The target was methylated-DNA--protein-cysteine methyltransferase from Atopobiaceae.

Target sequence: MYLTEYRTPTIGTLTLASDGTGVTGCWFNNGRYFGYGVNESMERSDSLAVFDRVRRWLDRYFAGETPDPRELTLTARATEFQLRVREAMLDIPYGQTTTYGAIAKRLEAETGRRQSARAVGGAVGRNPLCLIVPCHRVIGSNGSLTGFGGGIDTKVRLLEHEGAMRDGFWRPKRGTAL

Starting minibinder sequence: SVAERKRYILAAMRESMALIDARGDDDDGDDGPNGVVVRARLSSDDPEPRDYTQSELFRLMAALQ

Here is the predicted structure of the unmutated complex.
Amino acid sequence: MYLTEYRTPTIGTLTLASDGTGVTGCWFNNGRYFGYGVNESMERSDSLAVFDRVRRWLDRYFAGETPDPRELTLTARATEFQLRVREAMLDIPYGQTTTYGAIAKRLEAETGRRQSARAVGGAVGRNPLCLIVPCHRVIGSNGSLTGFGGGIDTKVRLLEHEGAMRDGFWRPKRGTAL
Amino acid sequence: SVAERKRYILAAMRESMALIDARGDDDDGDDGPNGVVVRARLSSDDPEPRDYTQSELFRLMAALQ
Repeated sequence: MYLTEYRTPTIGTLTLASDGTGVTGCWFNNGRYFGYGVNESMERSDSLAVFDRVRRWLDRYFAGETPDPRELTLTARATEFQLRVREAMLDIPYGQTTTYGAIAKRLEAETGRRQSARAVGGAVGRNPLCLIVPCHRVIGSNGSLTGFGGGIDTKVRLLEHEGAMRDGFWRPKRGTAL
Repeated sequence: SVAERKRYILAAMRESMALIDARGDDDDGDDGPNGVVVRARLSSDDPEPRDYTQSELFRLMAALQ
């Protein structure tokens, strides 16, 4: 597993991981599940072509462009449930939000089985591809800013960057206690 | 050795990942500030096992390069 870092202009440092072919991880260094999905030996390699593509994508994002995450090859480890949640997150447009309940309803329609908003929250919070797979765009049905592995402050800043913050969004006590 | 430490940390990371995955659909993120921990020794020289988070294990493995 290869590692590098990307310094964002405003919200701290990302750690990037790659298997040499695709992006295996993208985490804020202070995130709750930092490094989730990688259980291999690691080495630093700043010059991989995959990392150049990710840096260009991130540069465009922070410059105020809306780069398509599907331009990148994503090789992060996932269960079938996690993959369905990932696809639902990838479909959230830049500058918009959805809810954990709306994702659960989509998955219910896809699988024909009842789905849990709480289980969706677990998969969103463990997302090993923060920012690229837009887990920060998922909020509670009542506007709660819970469930982002990178912390509520980072979630608010990303939503502000995208113009997606709304007056009804609020910080839960549990998230602020961290 | 560095190779021995990598083996110990890797085994702990695999156990940590298994514990996180076992919490699966029941995890609402309310584990406290450190979340899920694994109790492990990270070398043959460690006198006693200690608690580690996934983030701590990942940082330790990354620092060995």

All structures and changes in binding described here came from computation, not measurement.

The first variant put leucine in place of Met17, which lay in the binder's first helix against target Tyr36 and Gly37. Predicted binding was essentially unchanged, so the starting design remained the baseline. Leucine kept both contacts and also reached target Asn39 and Arg77, suggesting that either hydrophobic side chain suited this spot.

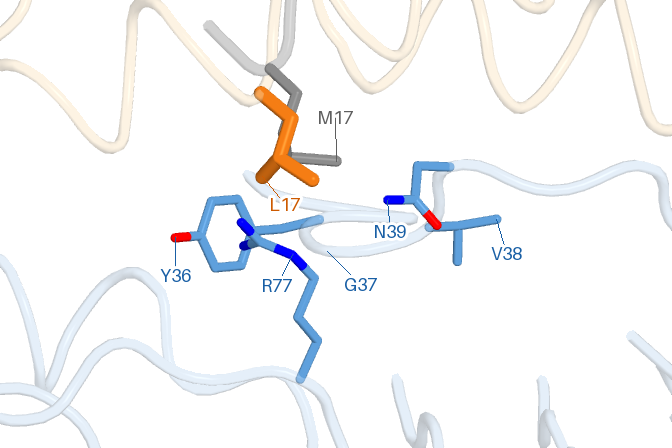
Leucine in place of Met17 near target Tyr36, Gly37, Asn39 and Arg77, with the old side chain gray, the new one orange and target residues blue. Dashes in these pictures mark polar contacts in a single prediction; the description keeps to bonds found in a majority of the models.

Aspartate in place of Gly29 altered a binder loop residue whose backbone hydrogen-bonded to target Arg32. The variant matched the baseline in silico and was set aside. Aspartate formed a salt bridge with Arg32, perhaps worth no more than the bond it replaced.

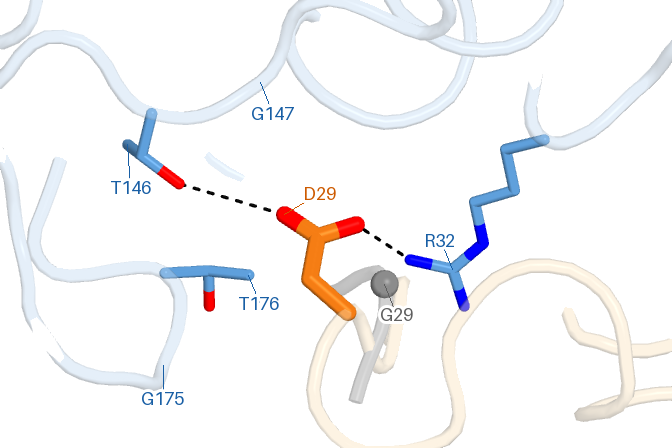
Aspartate in place of Gly29, with target Arg32, Thr146 and Gly147.

The next variant combined tyrosine in place of Asp30, tyrosine in place of Phe58 and glutamate in place of Arg59. Asp30, in the loop, had only grazed the target. In the second helix, Phe58 had nestled among target Leu3, Trp27, Phe34, Gly35, Val38 and Met42, while Arg59 had touched target Phe34 and hydrogen-bonded to the backbone of target Asn29. The combination was predicted to diminish binding sharply and was dropped. No reliable bound structure emerged, and no single substitution could be blamed.

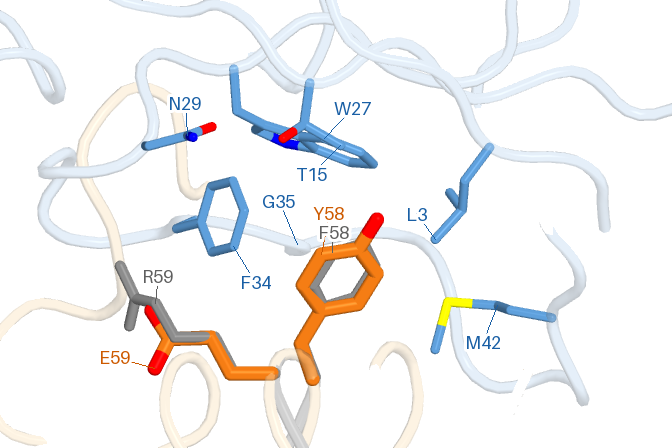
Tyrosine in place of Phe58 and glutamate in place of Arg59, overlaid on the earlier pose near target Trp27, Asn29 and Phe34.

Tyrosine in place of Leu10 changed a first-helix contact with target Asn39 and Glu40. This variant was predicted to bind more weakly, so leucine stayed. Its placement was uncertain, but the larger aromatic side chain may have fitted poorly.

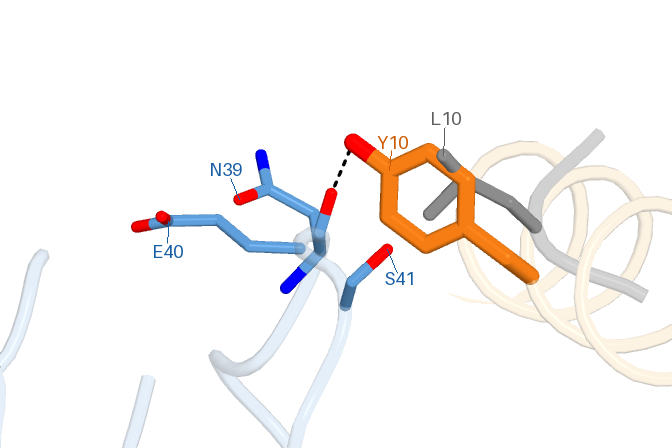
Tyrosine in place of Leu10, with target Asn39, Glu40 and Ser41.

Tryptophan in place of Gly32 added bulk where the binder loop had brushed target Arg32. Expected affinity hardly moved, and glycine was retained. The ring lay against target Tyr33 and Tyr36, but losing glycine's backbone freedom may have offset that packing.

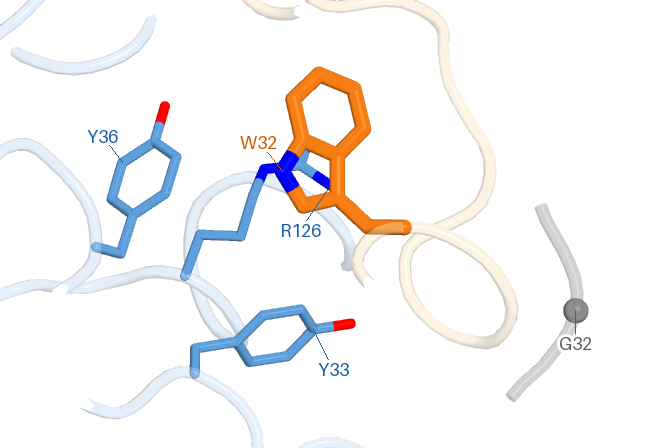
Tryptophan in place of Gly32 near target Tyr33 and Tyr36, with the old binder overlaid on the new pose.

Another variant carried alanine in place of Ile20, leucine in place of Asp21 and tyrosine in place of Phe58. In the first helix, Ile20 had contacted target Tyr33, Tyr36 and Arg126, while Asp21 had hydrogen-bonded to target Tyr36 and paired with target Arg77. Phe58 had occupied the patch around target Trp27. The variant underperformed in silico and was discarded. It docked differently, with Ala20 scarcely reaching the target, Leu21 against target Arg77 and Ala78, and Tyr58 against target Tyr33 and Tyr36. Lost packing, the lost salt bridge or the added hydroxyl could each have contributed.

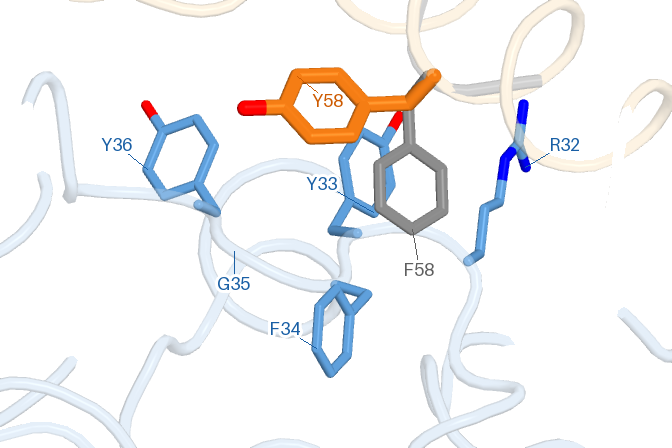
Tyrosine in place of Phe58 near target Tyr33 and Tyr36, with the old binder overlaid on the new pose.

Glycine in place of Asp25 removed a loop side chain that had rested on target Ala119. Predicted binding held steady, as did the baseline. Glycine made only marginal contacts, but binder Asp27 gained a salt bridge to target Arg32, so the loop may have compensated.

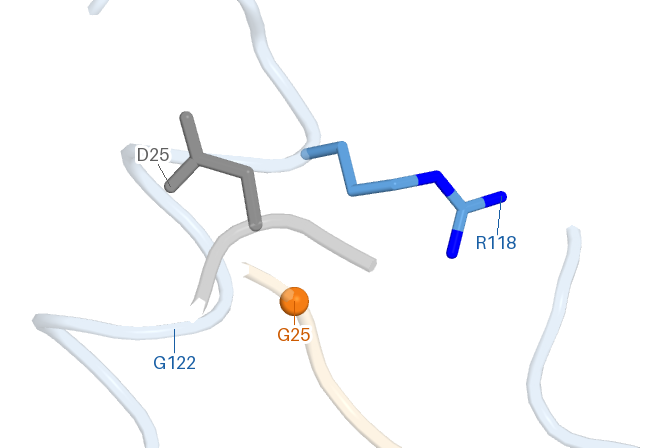
Glycine in place of Asp25 near target Arg118 and Gly122, with the old binder overlaid on the new pose.

Leucine in place of Phe58 changed only the residue facing target Leu3, Trp27, Phe34, Gly35, Val38 and Met42. The substitution was expected to reduce affinity greatly and was rejected. The complex could not be modelled reliably, but this largely hydrophobic patch probably needed a broad, flat ring that leucine could not supply.

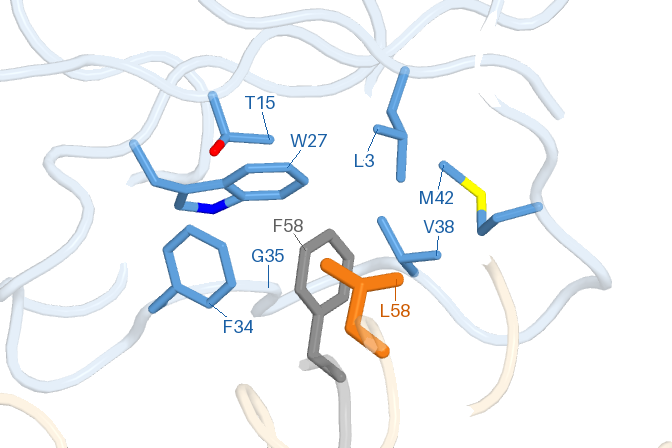
Leucine in place of Phe58, with target Trp27, Phe34, Val38 and Met42.

Aspartate in place of Gly24 and isoleucine in place of Asp27 came together with tyrosine in place of Phe58. In the loop, Gly24 had skimmed target Arg126 and Asp27 had formed a salt bridge with it, while Phe58 had filled its hydrophobic patch. Weaker binding was predicted, with no dependable structure, and the baseline stood. All three variants containing Tyr58 had fared worse, hinting that the patch disfavored a hydroxyl, although none isolated that substitution.

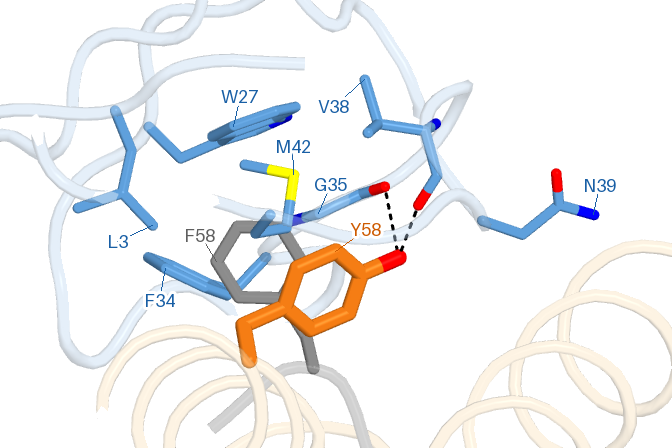
Tyrosine in place of Phe58, with target Leu3, Trp27, Phe34 and Met42.

Histidine in place of Gln54 changed a second-helix residue that had only lightly touched target Phe34, Gly35, Tyr36 and Val38. It was predicted to boost binding, and this variant became the baseline. Histidine hydrogen-bonded to the backbone of target Gly35 and Val38, probably because its rigid ring presented its nitrogens suitably. Elsewhere, binder Arg14 gained a hydrogen bond to the backbone of target Asn39, while binder Asp27 lost its salt bridge.

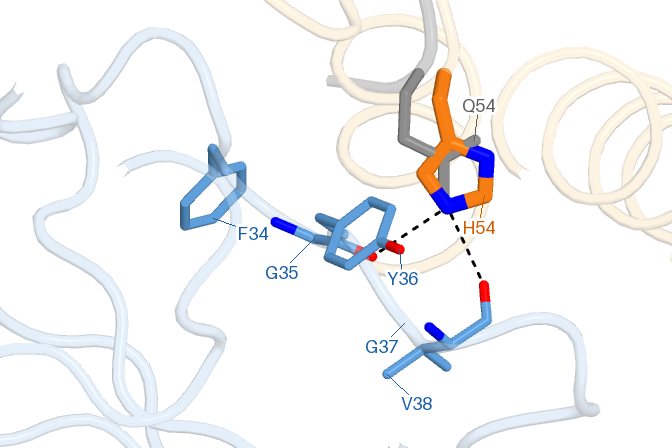
Histidine in place of Gln54, with target Phe34 through Val38.

The following variant had leucine in place of Met13, leucine in place of Ile20 and glutamine in place of His54. In the first helix, Met13 had touched target Val38, and Ile20 had contacted target Tyr36 and Arg126. His54 had bonded to the target backbone. The variant underperformed badly in silico and was abandoned. Its docking was unresolved; losing the histidine's bonds plausibly hurt, but the leucines may have too.

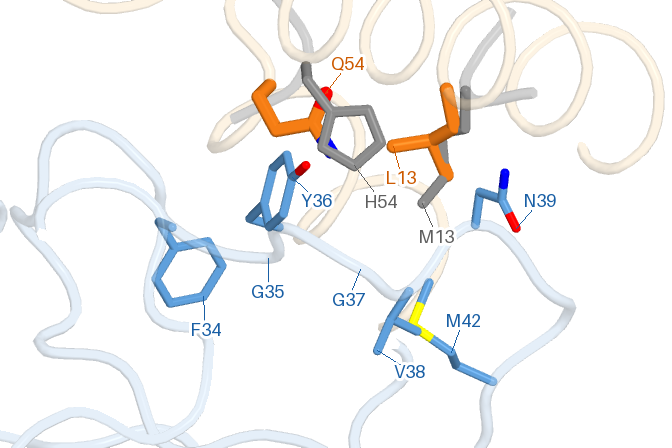
Glutamine in place of His54 and leucine in place of Met13, with target Gly35, Val38 and Asn39.

Alanine in place of Asp28 removed a loop charge then paired with target Arg126. Affinity was expected to stay about the same, and the baseline was kept. Alanine touched target Arg118 while binder Pro33 settled against target Arg126, again suggesting a loop able to trade contacts.

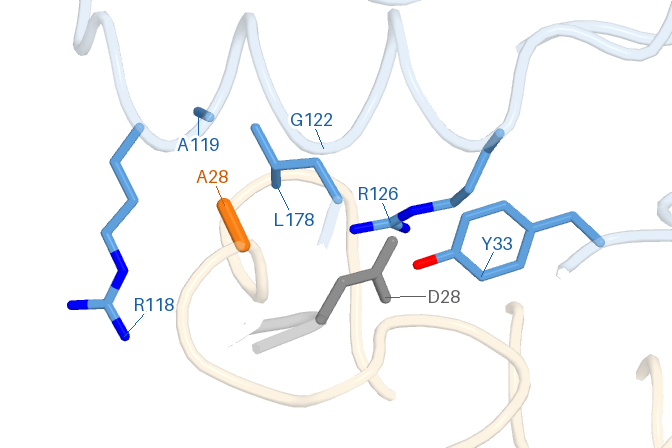
Alanine in place of Asp28, with target Arg118 and Arg126.

Valine in place of Ala62 enlarged a second-helix residue at the fringe of target Leu3 and Met42. This variant was predicted to bind more tightly and became the baseline. Valine itself still hardly reached target Leu3, so its own contacts did not explain the gain. Elsewhere, binder Gln65 met target Met42 and binder Asp25 hydrogen-bonded to target Thr79, while binder Ile20 and Gly24 lost contacts.

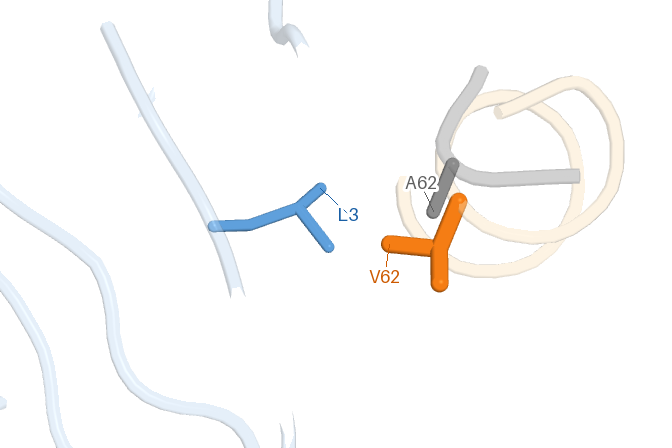
Valine in place of Ala62, with target Leu3.

Proline in place of Asp30, methionine in place of Ser55 and asparagine in place of Gln65 were then combined. The backbone of Asp30 had hydrogen-bonded to target Arg32, Ser55 in the second helix had bonded to the backbone of target Arg32 and Phe34, and the terminal Gln65 had leaned on target Met42. The set outperformed the baseline in silico and was carried forward. Pro30 kept the backbone bond, and Met55 lay against target Phe34 without serine's bonds. Asn65 touched target Leu3 and Glu43 and hydrogen-bonded to the backbone of target Met42 and Arg44. Securing that strand may have helped, as might a stiffer loop or methionine's packing, but their effects were not separated.

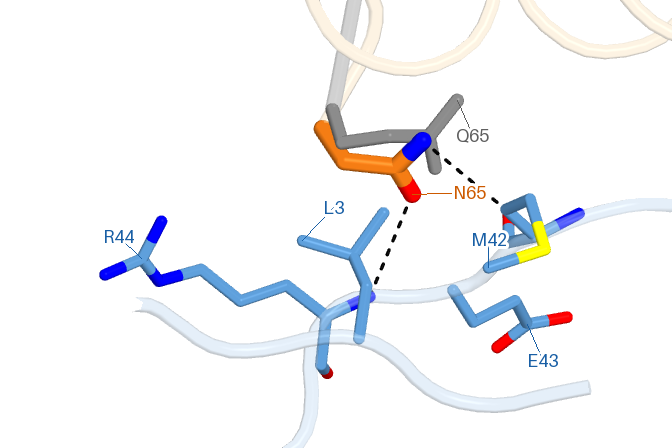
Asparagine in place of Gln65, with target Leu3, Met42, Glu43 and Arg44.

Methionine in place of Arg14 changed a first-helix residue that both lay against target Asn39 and hydrogen-bonded to its backbone. The substitution was expected to reduce affinity, so arginine stayed. Methionine preserved the packing, but its side chain could not donate the hydrogen bond, a likely reason for the decline.

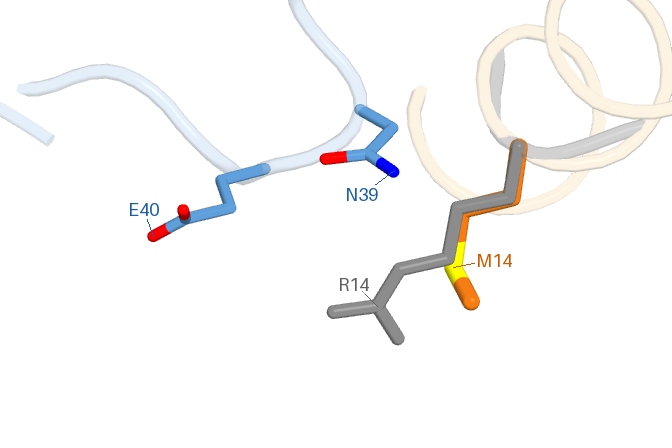
Methionine in place of Arg14, with target Asn39 and Glu40.

Glutamate in place of Asp26 lengthened a loop side chain in glancing contact with target Ala119. It was predicted to diminish binding and was not adopted. Glutamate remained peripheral, but binder Pro33 lost its packing with target Tyr36 and Arg126, as did binder Asn34 with target Tyr33. These losses may have outweighed new contacts made by binder Gly24 and Asp28.

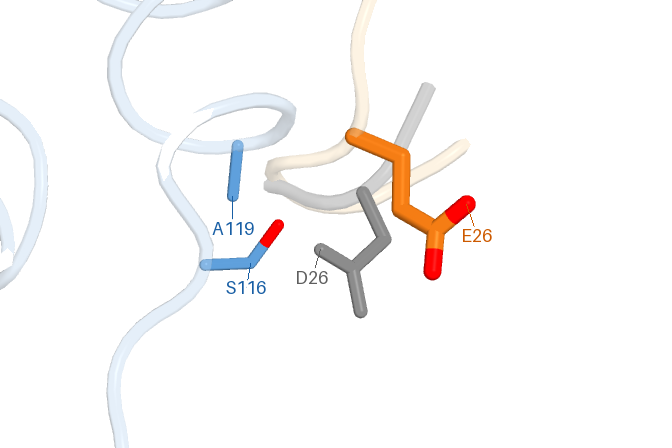
Glutamate in place of Asp26, with target Ser116 and Ala119.

The best design overall carried Pro30, His54, Met55, Val62 and Asn65, and was predicted to bind far more tightly than the start, with a confidently modelled interface.

Its sequence was: SVAERKRYILAAMRESMALIDARGDDDDGPDGPNGVVVRARLSSDDPEPRDYTHMELFRLMVALN

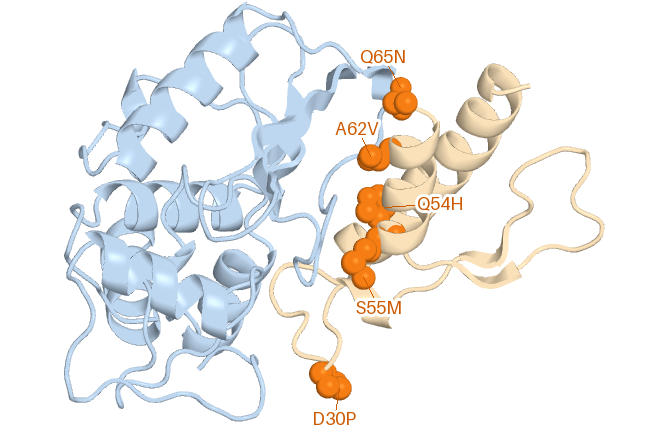
The whole final complex, with the target pale blue, the binder pale orange and side chains differing from the start as orange spheres.

The predictions favored a binder that covered the target's hydrophobic patch around Trp27, Phe34, Val38 and Met42 while hydrogen-bonding to nearby backbone. Binder Phe58 supplied the central aromatic ring, with Leu10, Met13, Met17, Met55 and Met61 providing further packing. Polar side chains suited the target backbone: binder His54 reached target Gly35 and Val38, and binder Arg14 reached target Asn39. Binder Arg59 and Asn65 made similar bonds, and binder Asp21 paired with target Arg77, although none was tested alone. Valine was preferred to alanine at binder position 62.

The predictions argued against leucine, and less certainly tyrosine, at binder position 58, and against tyrosine at 10, methionine at 14 and glutamate at 26. Adding a salt bridge or an aromatic ring in the binder loop brought little, so they favored preserving the phenylalanine and the hydrogen bonds to the target backbone around it.